Fitting a minibinder to the strands of ADP-ribose pyrophosphatase

A surface built from beta strands poses a mixed chemical problem. Exposed backbone needs hydrogen-bond partners, greasy side chains need cover, and charges need water or a counter-charge. Here a 64-residue minibinder faces such a site on ADP-ribose pyrophosphatase from Cyanophyceae.

The target sequence: MTNTIALSKSLPIVQWEKFFDQFSGDNRGRHIAIEIIDSELGDQELIKNAPLLAMIYDRPDKGNSLAIEVGKDQMNYAHTVDSPTEISTAQNASGDIVAIWIADAAGRKTLVKLEA

The starting binder: MSSEVRLGDLSFELFLRILREKLDRLERVIRAGDEDSPARAERIIRNILEFIEMYYEYVRERLR

All structures and binding effects here are computed, and none has been tested experimentally. The binder meets the target with an N-terminal loop and two helices. Mutations are always in the binder, and each design is built on and compared with the best so far, the working design.

The first design, L14->P, changes a helix 1 leucine nestled against target I36, L41 and Q44. With proline there, predicted affinity falls sharply. No reliable bound arrangement emerges, probably because proline both disrupts the helix and removes hydrophobic bulk.

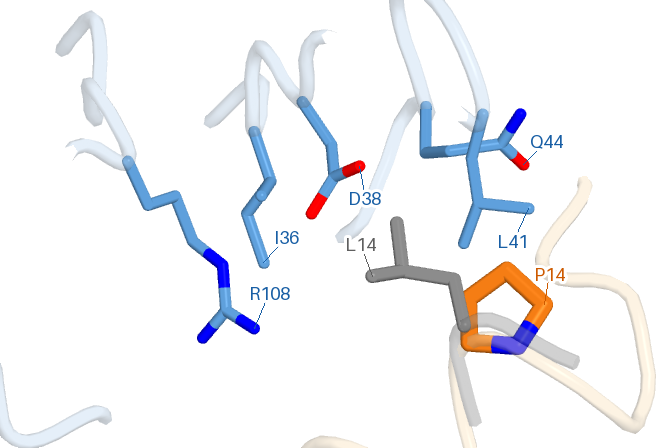
L14->P near target I36, L41 and Q44, with the old side chain gray, the new one orange and target residues blue. Throughout, dashed lines are the polar contacts of just the one model drawn; only those that persist from model to model count as bonds in the text.

In R6->V/R17->L, loop residue R6 bonds to target K48 through its backbone, while R17 on helix 1 forms salt bridges with target D38 and E40. The pair is predicted to bind worse. V6 keeps the backbone bond, but L17 only rests against target R108, so the lost salt bridges are a plausible cost.

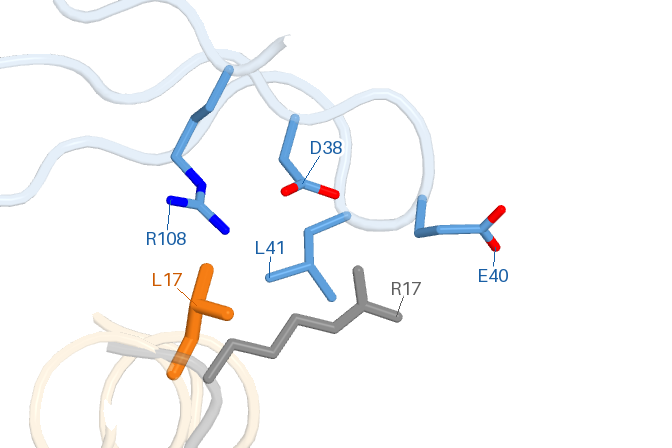
R17->L near target D38, E40, L41 and R108.

L10->I reshapes a loop side chain lying on target L46. This one is probably tighter and becomes the working design. Isoleucine touches the same leucine, and R6 loses its backbone bond, so the contacts leave the gain unexplained.

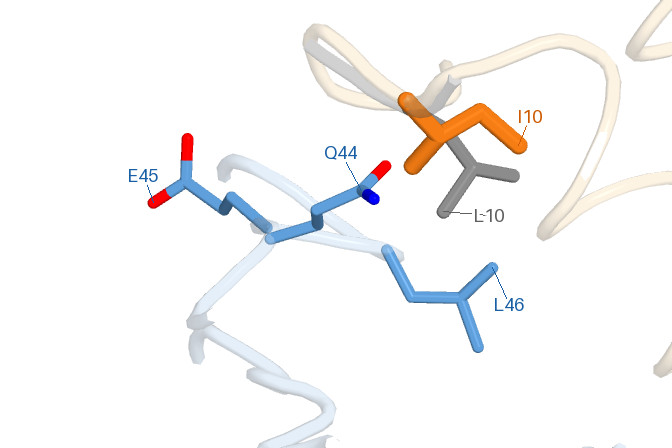
L10->I near target Q44, E45 and L46.

On helix 2, N47->L/M54->I replaces a hydrogen-bond partner of the target's A78 backbone and a methionine against target Y77. Modeling suggests much poorer binding. I54 still reaches the ring, but L47 merely grazes the surface, and its nonpolar side chain cannot satisfy the strand's backbone.

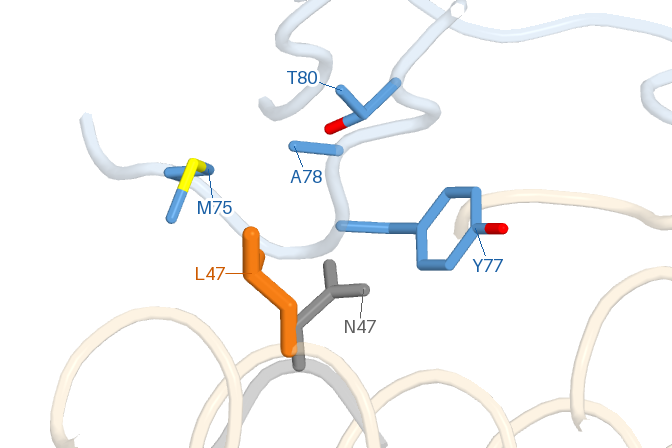
N47->L near target Y77, A78 and T80.

L7->V/R25->K shortens a loop contact with target L46 and a helix 1 arginine that covers target T80 and pairs with D82. The modeled complex is far less stable. K25 keeps the salt bridge and adds hydrogen bonds, whereas V7 and binder I18 both lose their packing on L46, the likelier problem.

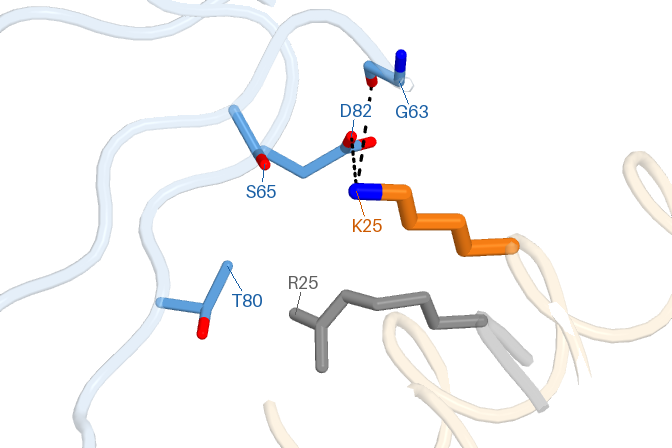
R25->K near target G63, S65, T80 and D82.

R17->H/E21->Y/N47->Q alters the salt bridges from R17 to target D38 and E40 and from E21 to target R108, plus the bond to the target's A78 backbone. Predicted affinity drops steeply. Q47 preserves its bond, but those salt bridges vanish, as do the ones from binder R25 and R28 to target D82. Y21's new packing apparently cannot compensate.

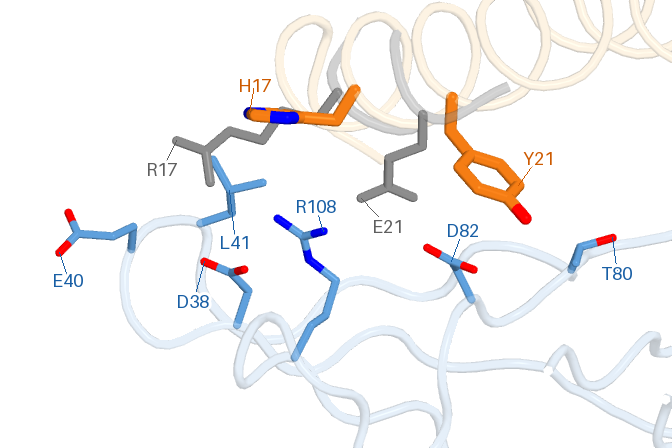
R17->H and E21->Y near target D38, E40, D82 and R108.

G8->H adds a side chain where the loop's backbone bonds to target E45 and L46. It is expected to make a much worse binder. H8 leans on target K48 and gives up the E45 bond to binder D9. The loop may need glycine's conformational freedom.

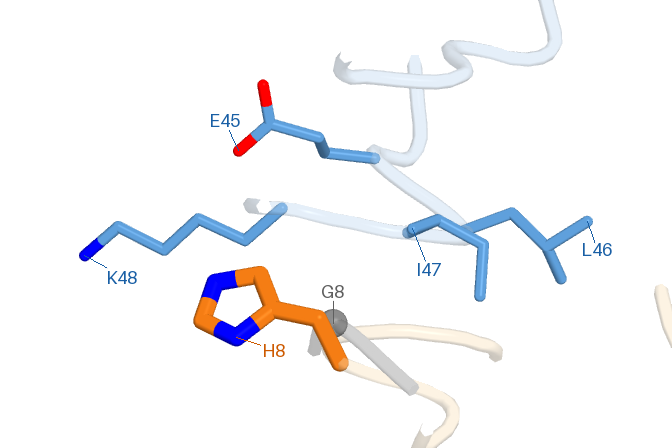
G8->H near target E45, L46 and K48.

L14->D/R25->G/N47->D changes the contacts with target I36 and L41, with D82, and with the A78 backbone. Binding is probably far looser, and no trustworthy placement is found. Putting charge on a greasy patch, deleting a salt bridge and removing a hydrogen-bond donor could each contribute.

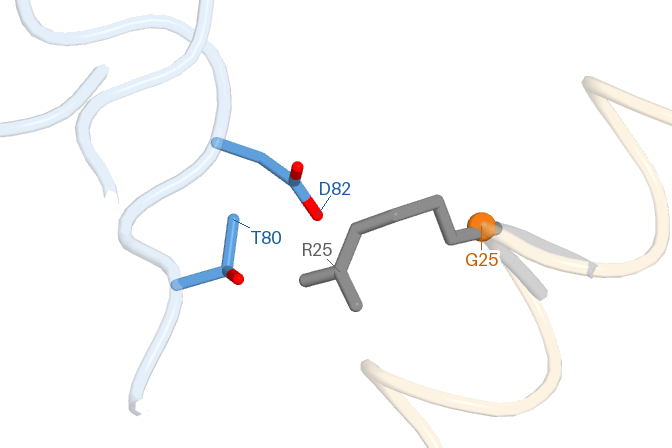
R25->G near target T80 and D82, with the variant laid onto the earlier design's pose.

L7->R/L14->M/K22->Y replaces the leucines on target L46 and I36, and a helix 1 lysine hydrogen-bonded to target Y77. The calculation points to much poorer binding. M14 retains its neighbors and Y22 bonds to target H79 and T80, but R7 and binder I18 slip off L46. Uncovering that leucine is again a suspect.

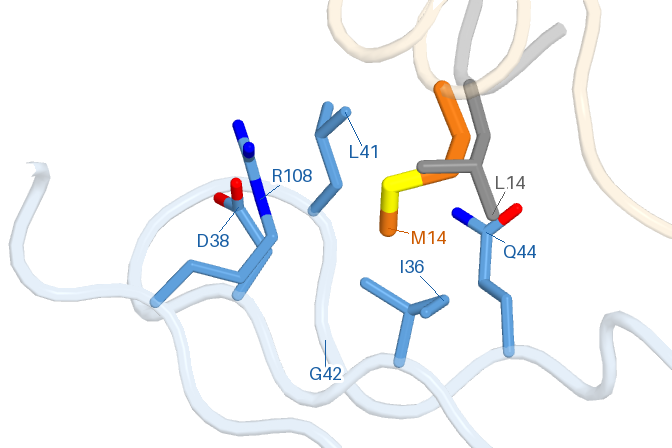
L14->M near target I36, D38, L41 and Q44.

R6->K/S11->T/R17->K swaps an arginine skimming target K48, a loop serine bonded to target Q44, and the partner of target D38 and E40. The predicted complex is more stable, and all three carry forward. T11 keeps the hydrogen bonds and adds packing on Q44, while K17 keeps both salt bridges. Threonine's extra methyl may help, though its effect is not isolated.

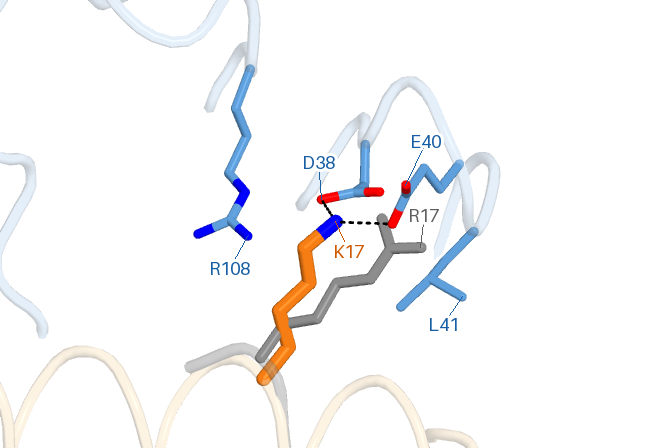
R17->K near target D38, E40, L41 and R108.

F51->V shrinks a helix 2 residue that sits against target Y77. With valine in place, computed affinity plunges. The contact survives, but a small branched side chain presumably covers the tyrosine less well than a large nonpolar ring.

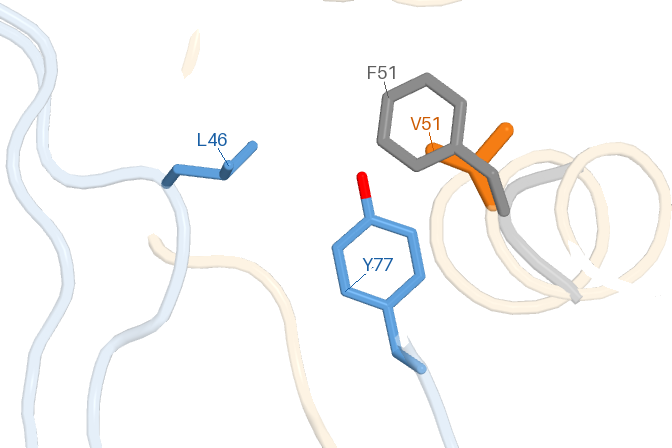
F51->V near target L46 and Y77.

E4->D/L7->R/E50->D changes loop contacts with target K72 and L46, and a helix 2 contact with target N76 and Y77. This combination is predicted to bind worse. D4 adds target P51, D50 loses N76, and R7 and binder I18 again lose their hold on L46, which may outweigh the loop's new backbone bonds.

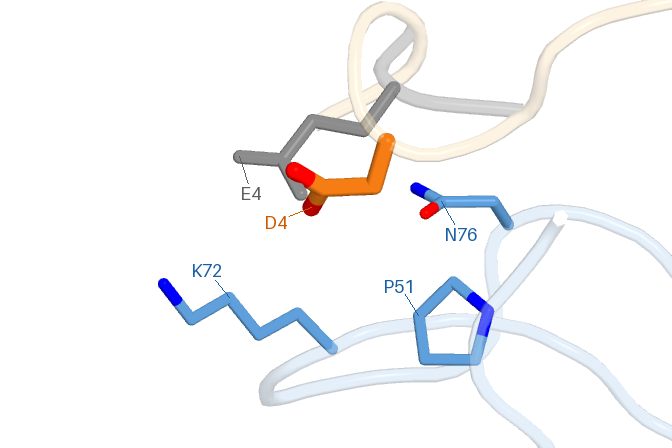
E4->D near target P51, K72 and N76.

D9->N/K22->D neutralizes a loop residue brushing target Q44 and E45, and reverses the charge of the lysine bonded to target Y77. The result is probably tighter and becomes the working design. N9 makes a backbone bond with E45, while D22 has no lasting contact. Removing a negative charge beside E45 may help, and the lysine's bond appears dispensable.

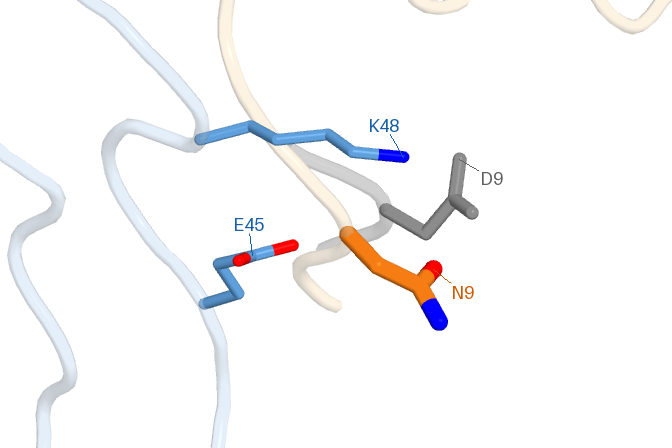
D9->N near target E45 and K48.

R40->K/R64->Q changes a helix 2 residue grazing target K62 and the binder's last residue, which makes no regular contact. Modeling suggests essentially unchanged binding, so the working design stays. Neither replacement engages the target, consistent with peripheral positions.

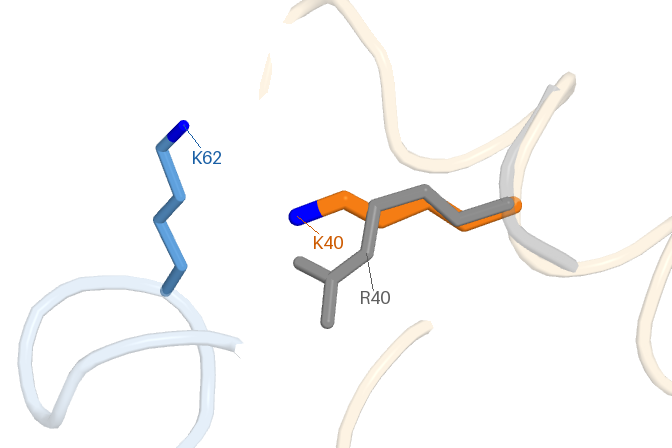
R40->K near target K62.

K6->M/I18->S/M54->F replaces a lysine skimming target K48, a helix 1 isoleucine on target L46 and H79, and the methionine on target Y77. The modeled complex is much less stable. M6 gains backbone bonds and F54 stays on Y77, but S18 loses its contacts and the loop releases target E45. Serine is probably too small and polar here.

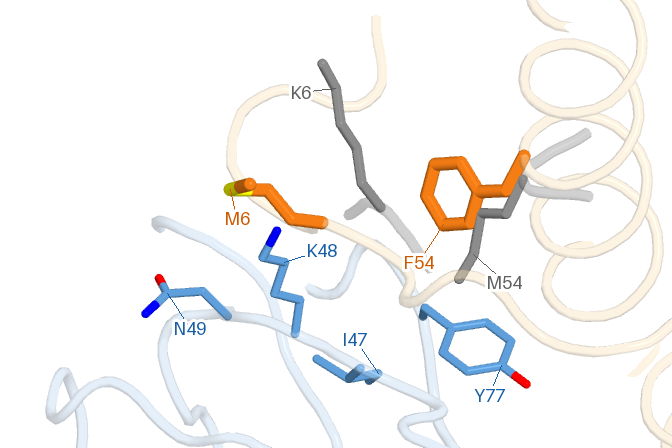
K6->M and M54->F near target K48, N49 and Y77.

D34->K/M54->I combines a charge reversal in a loop clear of the target with another change against target Y77. Predicted affinity falls. K34 remains out of contact and I54 comes off the ring this time, suggesting that methionine's reach is useful.

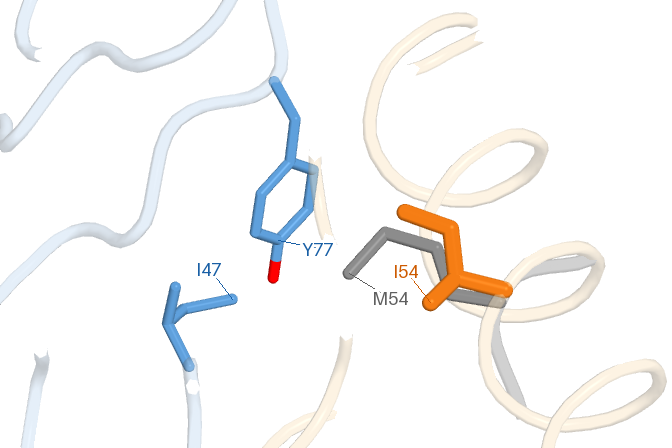
M54->I near target I47 and Y77.

E50->L makes another neighbor of target Y77 hydrophobic. It is expected to bind about the same and is not kept. Leucine lies against the ring as glutamate does, so the charge seems unimportant.

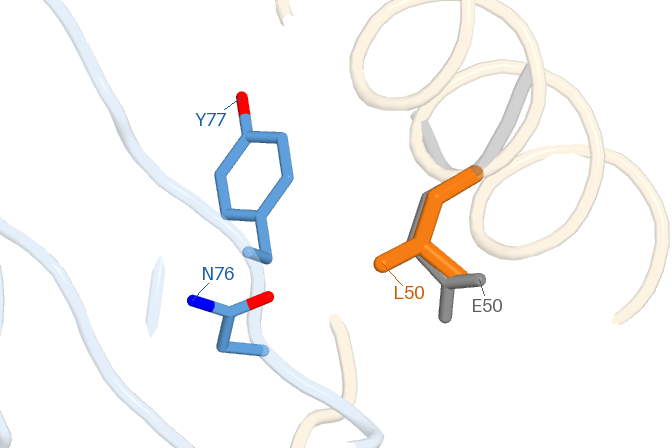
E50->L near target N76 and Y77.

R40->E/F51->H changes the light contact with target K62 and the phenylalanine on target Y77. Binding is probably far looser. The new glutamate makes no lasting contact, H51 still meets Y77, and binder G8 loses a backbone bond. Histidine, like valine, may offer too little nonpolar surface, although the charge reversal could contribute.

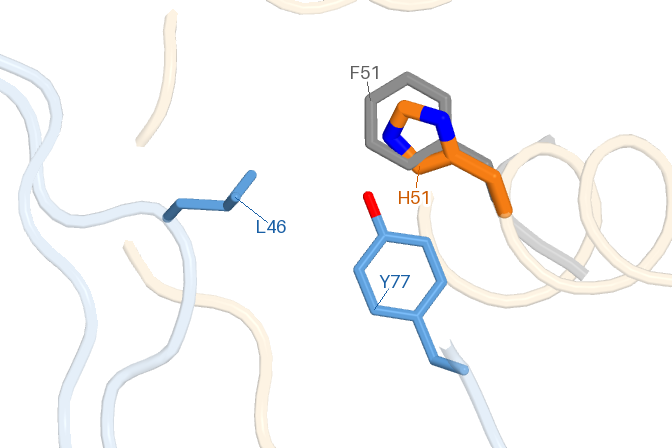
F51->H near target L46 and Y77.

The best design overall carries R6->K/D9->N/L10->I/S11->T/R17->K/K22->D and is predicted, with a confidently modeled interface, to bind far better than the start.

Its sequence: MSSEVKLGNITFELFLKILREDLDRLERVIRAGDEDSPARAERIIRNILEFIEMYYEYVRERLR

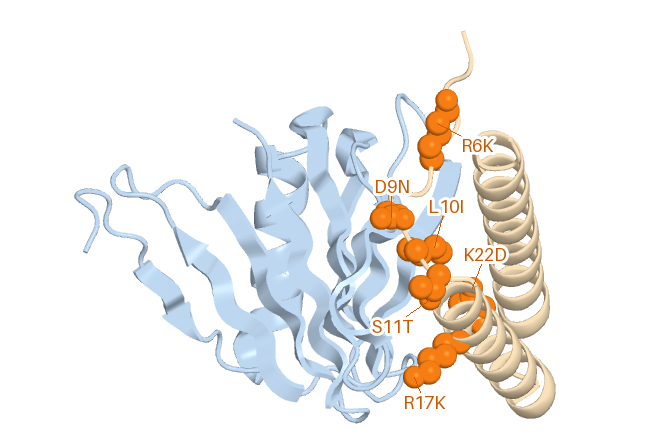
The final complex, with the target pale blue, the binder pale orange and side chains that differ from the start as orange spheres.

For this target, the predictions favor a loop that pairs with the backbone at target E45 and L46, using glycine at binder position 8 and neutral asparagine at 9, followed by T11 bonding to target Q44. They favor hydrophobic cover, with binder L7, I10 and I18 on target L46, and L14 on target I36 and L41. Around target Y77, they favor a large nonpolar ring at binder position 51, a long methionine at 54, and N47 bonding to the target's A78 backbone.

Along helix 1, the preferred designs match charges: binder K17 with target D38 and E40, binder E21 with target R108, and binder R25 and R28 with target D82. The models argue against proline at 14, bulk at 8, and smaller or more polar residues at 7, 18 and 51, though much of this evidence comes from combined mutations.